Side-chain swaps in a nanobody designed against ribonuclease VapC

The starting design was a nanobody that sat against a largely helical surface of ribonuclease VapC from an Actinomycetota bacterium, touching it with all three CDR loops. Every structure and every verdict on binding here was computed, not measured.

Target sequence: MFMLDTNVLIALQKGDQEVARKLSTLNQESVGISSIVELEFRAGLIRETADSRSYQIGHAILDSVRVYPFDSSAATSGARLKLLSKNSNKMDTLIAAHAIAMGRVLVTNNTKDFENIPGLKLDNWAE

Starting nanobody: QVQLQESGGGLVQAGGSLRLSCAASGNISRILEMGWYRQAPGKEREFVAAIFIVGPINYADSVKGRFTISRDNAKNTVYLQMNSLKPEDTAVYYCASNFGTYWGQGTQVTVSS

Co-folded model of the target and the binder:
Amino acid sequence: MFMLDTNVLIALQKGDQEVARKLSTLNQESVGISSIVELEFRAGLIRETADSRSYQIGHAILDSVRVYPFDSSAATSGARLKLLSKNSNKMDTLIAAHAIAMGRVLVTNNTKDFENIPGLKLDNWAE
Amino acid sequence: QVQLQESGGGLVQAGGSLRLSCAASGNISRILEMGWYRQAPGKEREFVAAIFIVGPINYADSVKGRFTISRDNAKNTVYLQMNSLKPEDTAVYYCASNFGTYWGQGTQVTVSS
Repeated sequence: MFMLDTNVLIALQKGDQEVARKLSTLNQESVGISSIVELEFRAGLIRETADSRSYQIGHAILDSVRVYPFDSSAATSGARLKLLSKNSNKMDTLIAAHAIAMGRVLVTNNTKDFENIPGLKLDNWAE
Repeated sequence: QVQLQESGGGLVQAGGSLRLSCAASGNISRILEMGWYRQAPGKEREFVAAIFIVGPINYADSVKGRFTISRDNAKNTVYLQMNSLKPEDTAVYYCASNFGTYWGQGTQVTVSS
């Protein structure tokens, strides 16, 4: 059971073959994103030209993935992380908190951003 | 909305071949992936093959080497070439896009022994 980081969605949008191949092997129900990831990805799409291929692929990705709302369970997890990691109040902390709360593996292209977060399971589908 | 229209199902003898087609229409710029699923009587629907618009092709182990998925971008159509058919391939075959976000109506494939 996986939750995808924003950079994984960006890689898919740009045609990354390893991310696409891995997704094609998984049950659709086993993969999703936090609404925090949705926020970051949509912010990127707003900056793109509306007619562009990249813009249309980006919206197709959002139409096709499950989005889990950042709820009270995620917030409780985030409050605990903020206590343990005093300098982590960025979007990455919220994304990690949500993955922990749901008991899912966070997939990211940059595991170094997350490696010191207690209770977080990580995977990297690039390489 | 994306609409998917299947064709090409039918009755075929074991060892024979059949070619399924799935034409996409509507908001086709939003198609990321197209593929085929099948459901035999009394069984759950199972993955057969998929093709990404910008990436790989994937097959279920049970059809590798016998089935080939391909795409005609000009016609927005995906094909499933099914060779060396077996009675176990008998099922309703469904076209789907974007990992099952959109579905066709299904087409019956029957392989007689």

Residues are numbered sequentially along each chain, not by an antibody scheme. The nanobody's CDR1 lay along the target helix bearing Ala60, Ile61 and Asp63, while CDR3 reached target Ser64. CDR2 spanned from target Arg53 to the helix bearing Ala20 and Ser24. Each trial made swaps in the parent sequence, meaning the best nanobody up to that point.

Trial 1, L32N/N98S, changed a leucine that rested on target Ile61 and an asparagine that hydrogen-bonded to target Ser64. The variant scored below the parent sequence. It could not be placed reliably on the target, so the cost of losing a hydrophobic contact is only a guess.

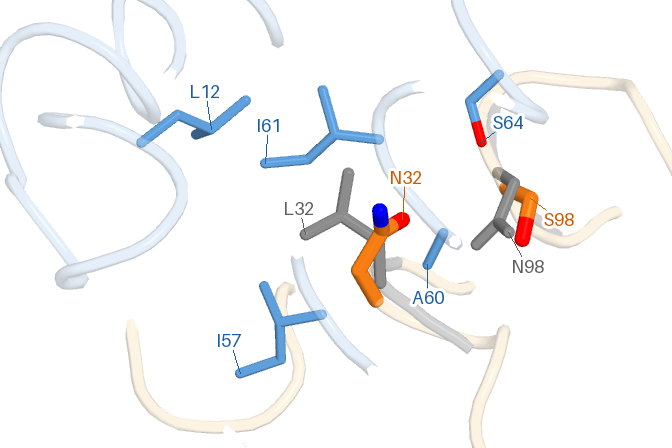
L32N/N98S near target Ile61 and Ser64, with the variant laid onto the earlier pose, old side chains in gray, new ones in orange and target residues in blue. Throughout, dashed lines are the polar contacts of just the one model drawn; some don't hold up in repeat predictions, and the text doesn't count them.

Trial 2 made R30N/N58Q. Binder Arg30 had leaned on target His59 and Ala60 and formed a salt bridge with Asp63, while binder Asn58 met target Ser24. The pair was predicted to be deleterious. No trustworthy pose emerged, though an uncharged asparagine could not have kept the salt bridge.

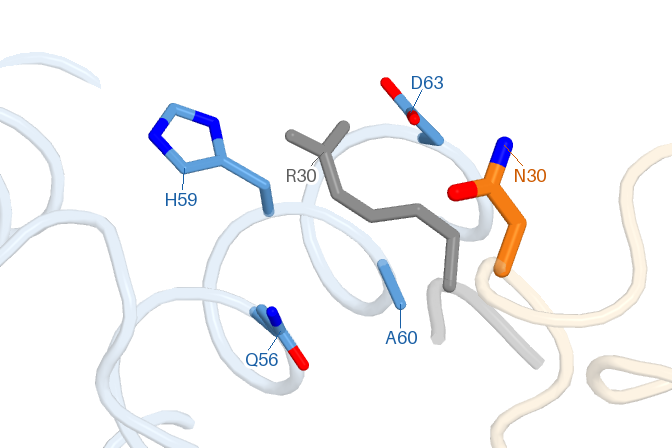
R30N beside target His59, Ala60 and Asp63.

In trial 3, R30H/I53N replaced the same arginine along with an isoleucine that lay against target Arg53. The result was inferior by the score, and its placement was uncertain. Histidine, shorter and mostly uncharged, may be a poor stand-in for arginine opposite an aspartate.

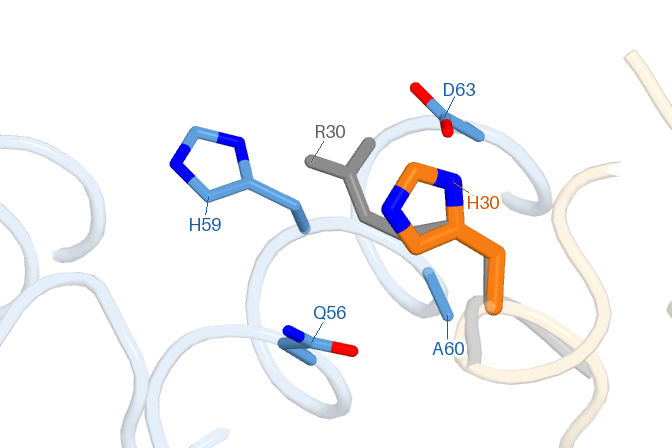
R30H near target His59 and Asp63, with the variant laid onto the earlier pose.

Trial 4, S29T/F99P, altered a serine that grazed target Arg53 and Gln56 and a phenylalanine that brushed target Leu23, Gln28 and Ser64. It scored below the parent sequence and gave no dependable pose. Proline restricts the backbone and lacks an amide hydrogen, so it may have disturbed CDR3.

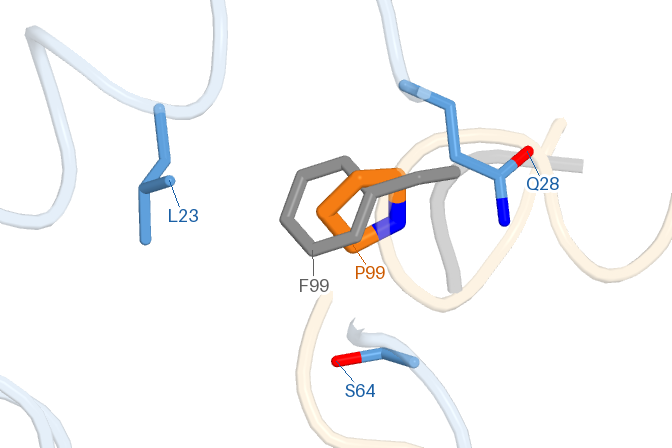
F99P beside target Leu23, Gln28 and Ser64.

Trial 5 was N98Y/T101S. Binder Asn98 had bonded to target Ser64, and binder Thr101 had only skimmed target Gln28, Asp63 and Ser64. The swaps were predicted to be roughly neutral and were not kept. The tyrosine lay against target Leu26 and Asn27, and binder Phe99 settled onto target Ser64, perhaps offsetting the lost hydrogen bond.

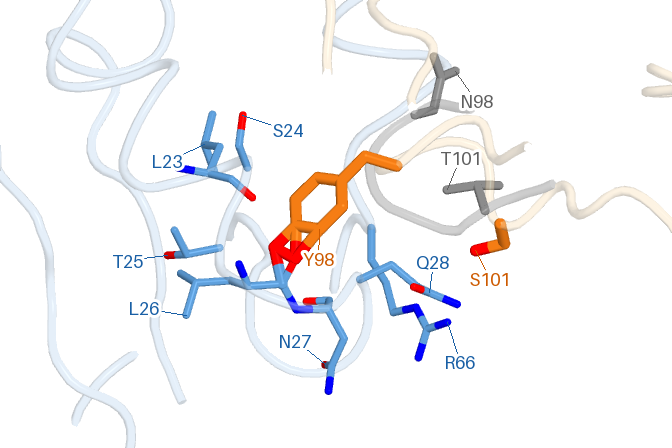
N98Y/T101S near target Leu26, Asn27 and Gln28, with the old binder laid onto the new pose.

Trial 6, R30N/P56L, exchanged the arginine paired with target Asp63 and a proline resting on target Ala20. The variant was inferior by the score and could not be positioned with confidence. Loss of the salt bridge was again a plausible cause, though the leucine may have contributed.

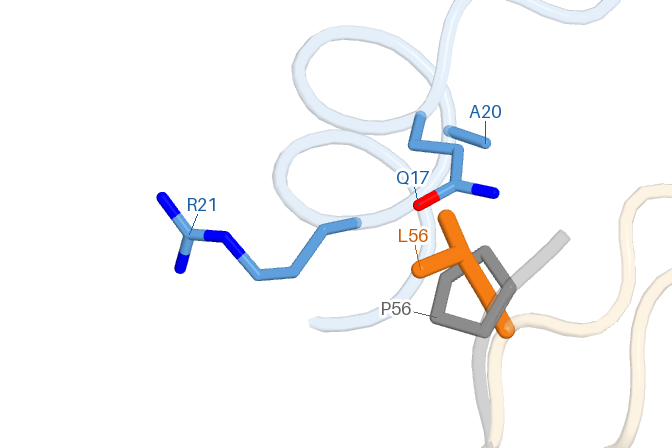
P56L near target Gln17, Ala20 and Arg21, with the variant laid onto the earlier pose.

In trial 7, I53Y/N98G changed the residues touching target Arg53 and Ser64, respectively. It scored about level with the parent sequence, which stayed in place. Binder Tyr53 made a backbone hydrogen bond to target Arg53 and met Ile57, and binder Phe99 closed on target Ser64. These gains may have balanced the losses, as the glycine made little contact and binder Arg30 left target His59.

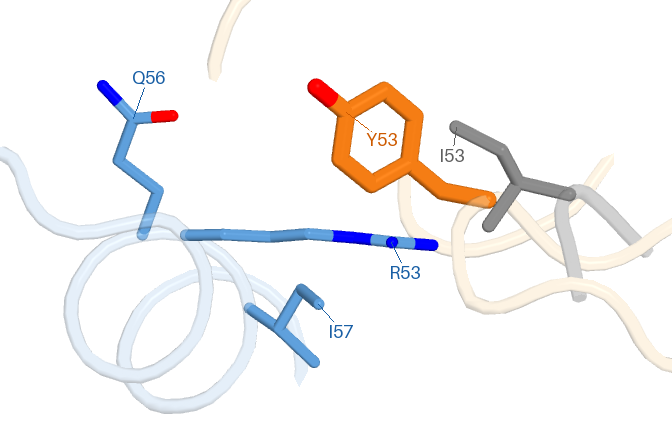
I53Y beside target Arg53, Gln56 and Ile57.

Trial 8, R30F/F52V, replaced the salt-bridging arginine and a phenylalanine that covered target Ala20. It was predicted to be deleterious. Without a reliable pose, the loss of charge at one site and of bulk at the other remained untested explanations.

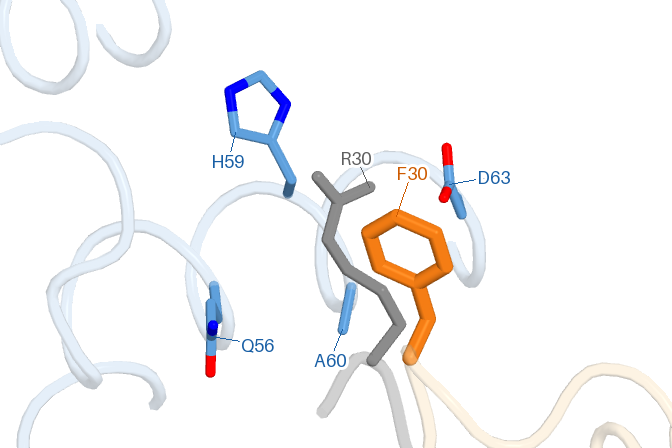
R30F beside target His59, Ala60 and Asp63.

Trial 9 made E33L/V54T. Binder Glu33 had no consistent contact with the target, and binder Val54 only grazed target Gly15. The variant scored far above the parent sequence and took its place. The threonine nestled against target Gly15 and Ile57, while the leucine still found no steady partner. Nearby, binder Leu32 spread onto target Ala60 and Ser64, and binder Ile53 gained a backbone hydrogen bond to target Arg53, although binder Arg30 left target His59 and binder Asn98 lost its bond to target Ser64. Removing a charge that is costly to bury may have let the loops sit closer, but neither swap was tested alone.

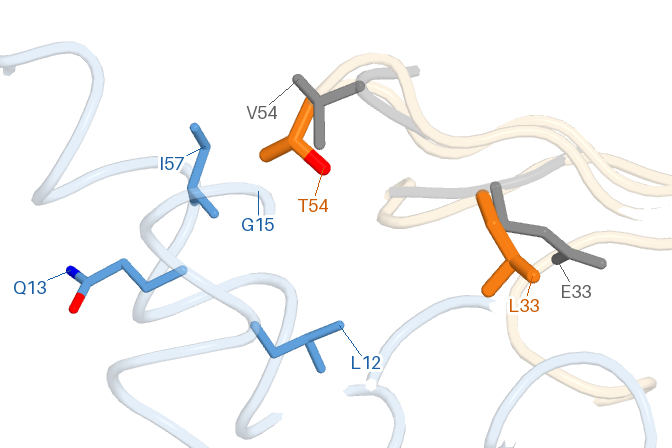
V54T/E33L with target Leu12, Gln13, Gly15 and Ile57.

Trial 10 added F99T/T101K. In the new parent sequence, Phe99 lay against target Leu23, Gln28 and Ser64, and binder Thr101 hydrogen-bonded to target Gln28. The pair was predicted to be strongly beneficial and was carried forward. Binder Thr99 stayed on target Leu23 and made a backbone-to-backbone hydrogen bond with Gln28. Binder Lys101 ran past target Gln28 to Asp63, forming a salt bridge and a hydrogen bond to its backbone. Binder Asn98 and Tyr102 also bonded to that aspartate. The smaller residue at position 99 probably let the backbones approach, while lysine supplied reach and a complementary charge.

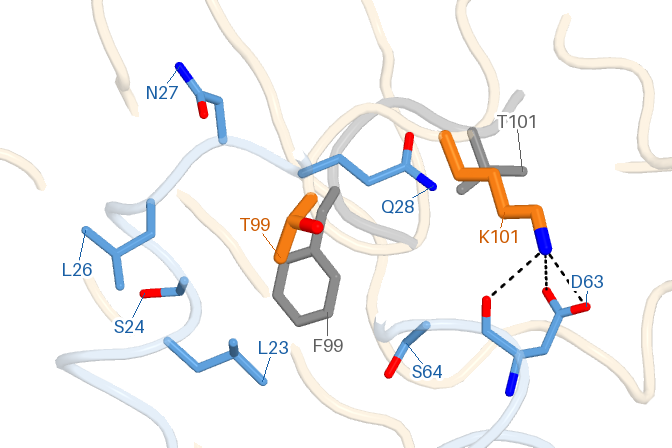
F99T/T101K beside target Leu23, Gln28 and Asp63.

Trial 11, I31M/P56L, changed an isoleucine that scarcely reached target Ala60 and the proline now seated on target Gly15, Gln17 and Ala20. It scored far below the parent sequence. Methionine added no contact, leucine lost target Gly15, and binder Lys101 and Tyr102 each gave up a contact with target Asp63. Despite some gains elsewhere, leucine may have fitted this loop edge poorly and shifted the nanobody.

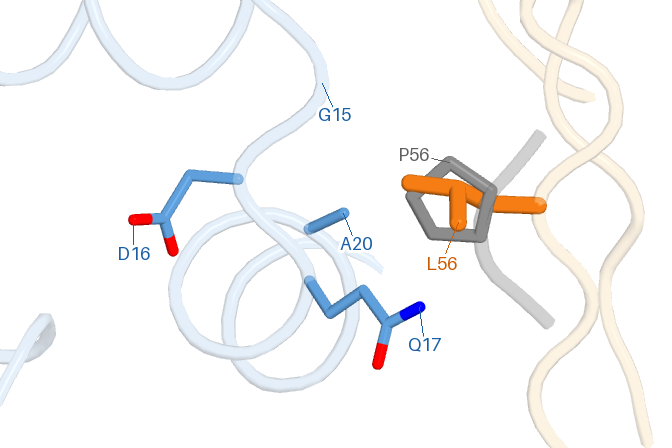
P56L beside target Gly15, Gln17 and Ala20.

In trial 12, T54V/K101T restored two starting residues, removing the threonine on target Ile57 and the lysine that engaged target Gln28 and Asp63. The variant was far inferior by the score. Valine touched target Gly15 instead, and binder Thr101 only skimmed the lysine's former partners. The vanished salt bridge is a likely reason, though the valine may share the blame.

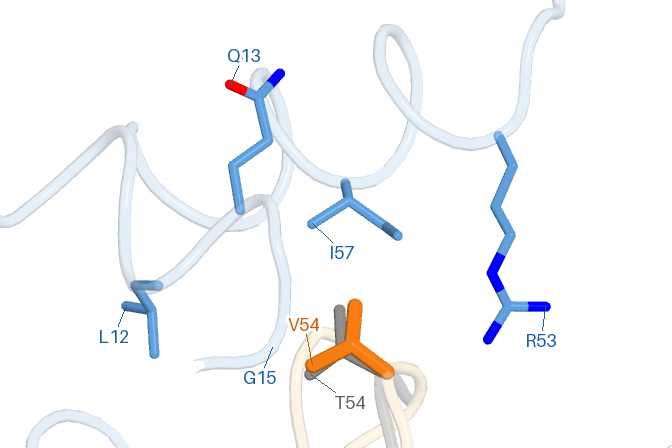
T54V beside target Gly15, Arg53 and Ile57.

Trial 13 was S29G/F52Y. Binder Ser29 had lightly touched target Gln56 and Ala60, and binder Phe52 had covered target Ala20, Leu23 and Ser24. The swaps were predicted to be strongly deleterious. Tyrosine kept target Ala20, met Leu12 and hydrogen-bonded to its backbone, but left Leu23 and Ser24. Binder Thr54 and Pro56 lost target Ile57 and Gly15, respectively. Accommodating the hydroxyl may have displaced CDR2, and glycine may have loosened CDR1.

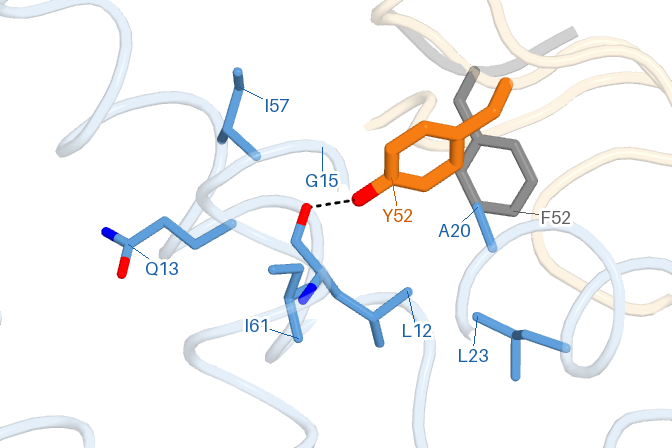
F52Y among target Leu12, Ala20 and Leu23.

Trial 14, L32I/P56V, exchanged the leucine on target Ala60, Ile61 and Ser64 and the proline on target Gly15, Gln17 and Ala20. It scored far below the parent sequence. Both new residues kept those partners, but binder Asn98 lost its hydrogen bond and Lys101 its salt bridge to target Asp63. Side chains that branch close to the backbone may have nudged the pose, at a cost to a different loop.

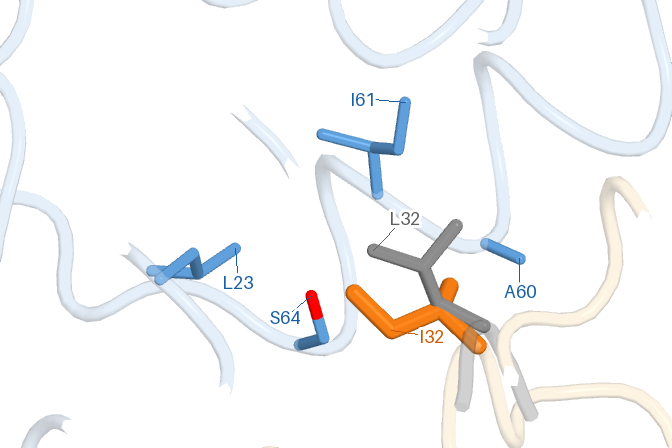
L32I beside target Ala60, Ile61 and Ser64.

Trial 15 made I53Y/T54I, where the old isoleucine had a backbone hydrogen bond to target Arg53 and the old threonine touched target Ile57. The result was far inferior by the score. Tyrosine still bonded to target Arg53, and the new isoleucine still met Ile57. Binder Pro56 lost target Gly15, but the contacts do not explain so large a drop.

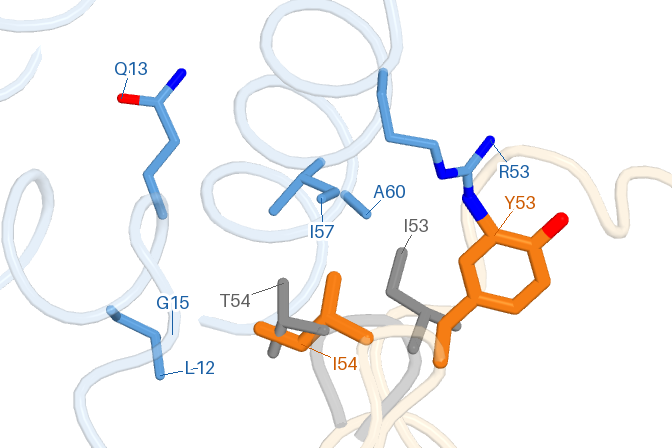
I53Y/T54I beside target Gly15, Arg53 and Ile57.

In trial 16, P56N/G100Q replaced the proline over target Gly15, Gln17 and Ala20 and a glycine that grazed target Gln28. The variant was superior by the score and became the parent sequence. Asparagine kept the proline's partners and added hydrogen bonds to target Gln17 and the backbone of Gly15. Glutamine reached target Leu26 and Asn27, and binder Thr99 gained another bond to target Gln28. Both amides seem suited to these polar loop edges, so the credit cannot be divided.

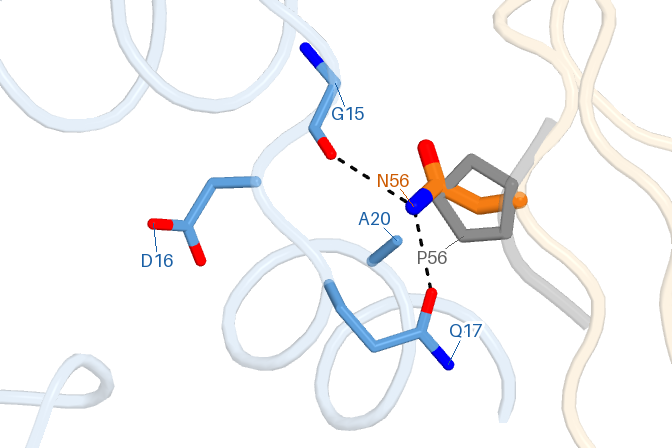
P56N beside target Gly15, Gln17 and Ala20.

Trial 17 was F52M/T99N. Binder Phe52 now lay on target Leu12, Ala20 and Ser24. Binder Thr99 touched target Leu23, Asn27 and Val31 and bonded to Gln28 and the backbone of Ser64. The pair was predicted to be strongly deleterious. Methionine lost target Ser24. Asparagine kept the backbone pairing with target Gln28 and bonded to the backbones of Leu23 and Leu26, but gave up Asn27, Val31 and Ser64. Threonine's combination of methyl and hydroxyl may suit this partly hydrophobic site better.

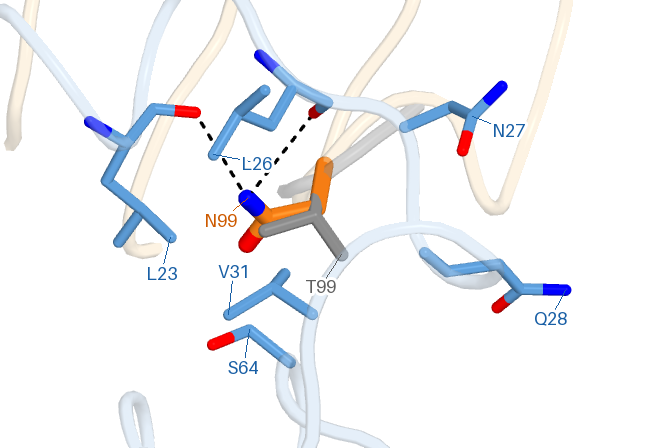
T99N among target Leu23, Gln28, Val31 and Ser64.

Trial 18, L33V/N56L, changed a leucine that had come to rest on target Ser24 and the asparagine bonded to target Gly15 and Gln17. It scored far below the parent sequence. The shorter valine made no steady contact, and the new leucine touched target Gly15 and Gln17 without hydrogen bonds. Binder Phe52 and Thr54 also lost contacts, suggesting that those bonds had helped seat CDR2.

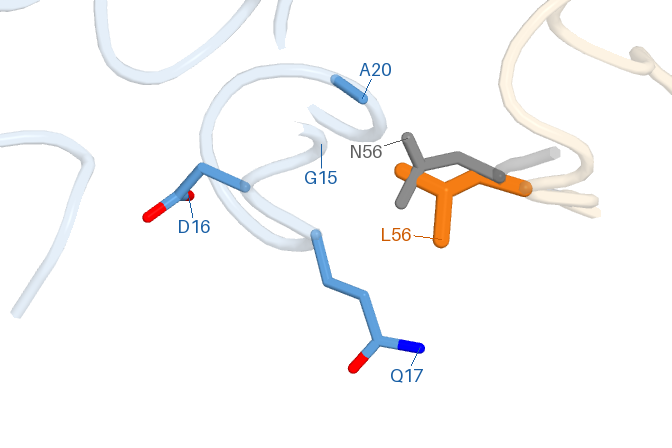
N56L beside target Gly15, Gln17 and Ala20.

The best design came from trial 16 and carried E33L/V54T/P56N/F99T/G100Q/T101K. It scored far above the start, with a confidently predicted interface.

Final nanobody: QVQLQESGGGLVQAGGSLRLSCAASGNISRILLMGWYRQAPGKEREFVAAIFITGNINYADSVKGRFTISRDNAKNTVYLQMNSLKPEDTAVYYCASNTQKYWGQGTQVTVSS

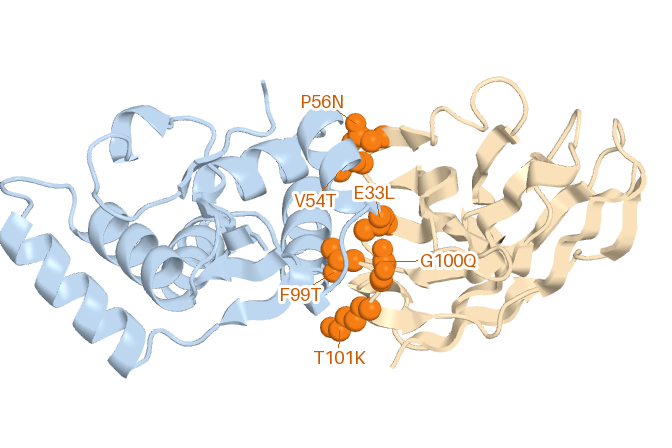
The final complex, with the target in pale blue, the binder in pale orange and side chains that differ from the start as orange spheres.

The predictions favor a binder that meets target Asp63 with long, positive side chains at positions 30 and 101. They favor hydrophobic cover for the helices, with binder Leu32 on target Ala60 and Ile61, binder Leu33 on target Ser24, and binder Phe52 on target Leu12 and Ala20. At the loop edges they favor polar residues: binder Thr54 and Asn56 around target Gly15, and binder Thr99 and Gln100 along target Leu26 to Gln28. The binder's framework residues Tyr37 and Phe47 add support around target Ser24.

Because swaps came in pairs, the warnings about single positions are inferences. The predictions argue against removing either positive charge, replacing binder Phe52, or putting branched aliphatic side chains at positions 54 and 56. They also suggest that a new hydrogen bond is worth little when it costs the packing around it.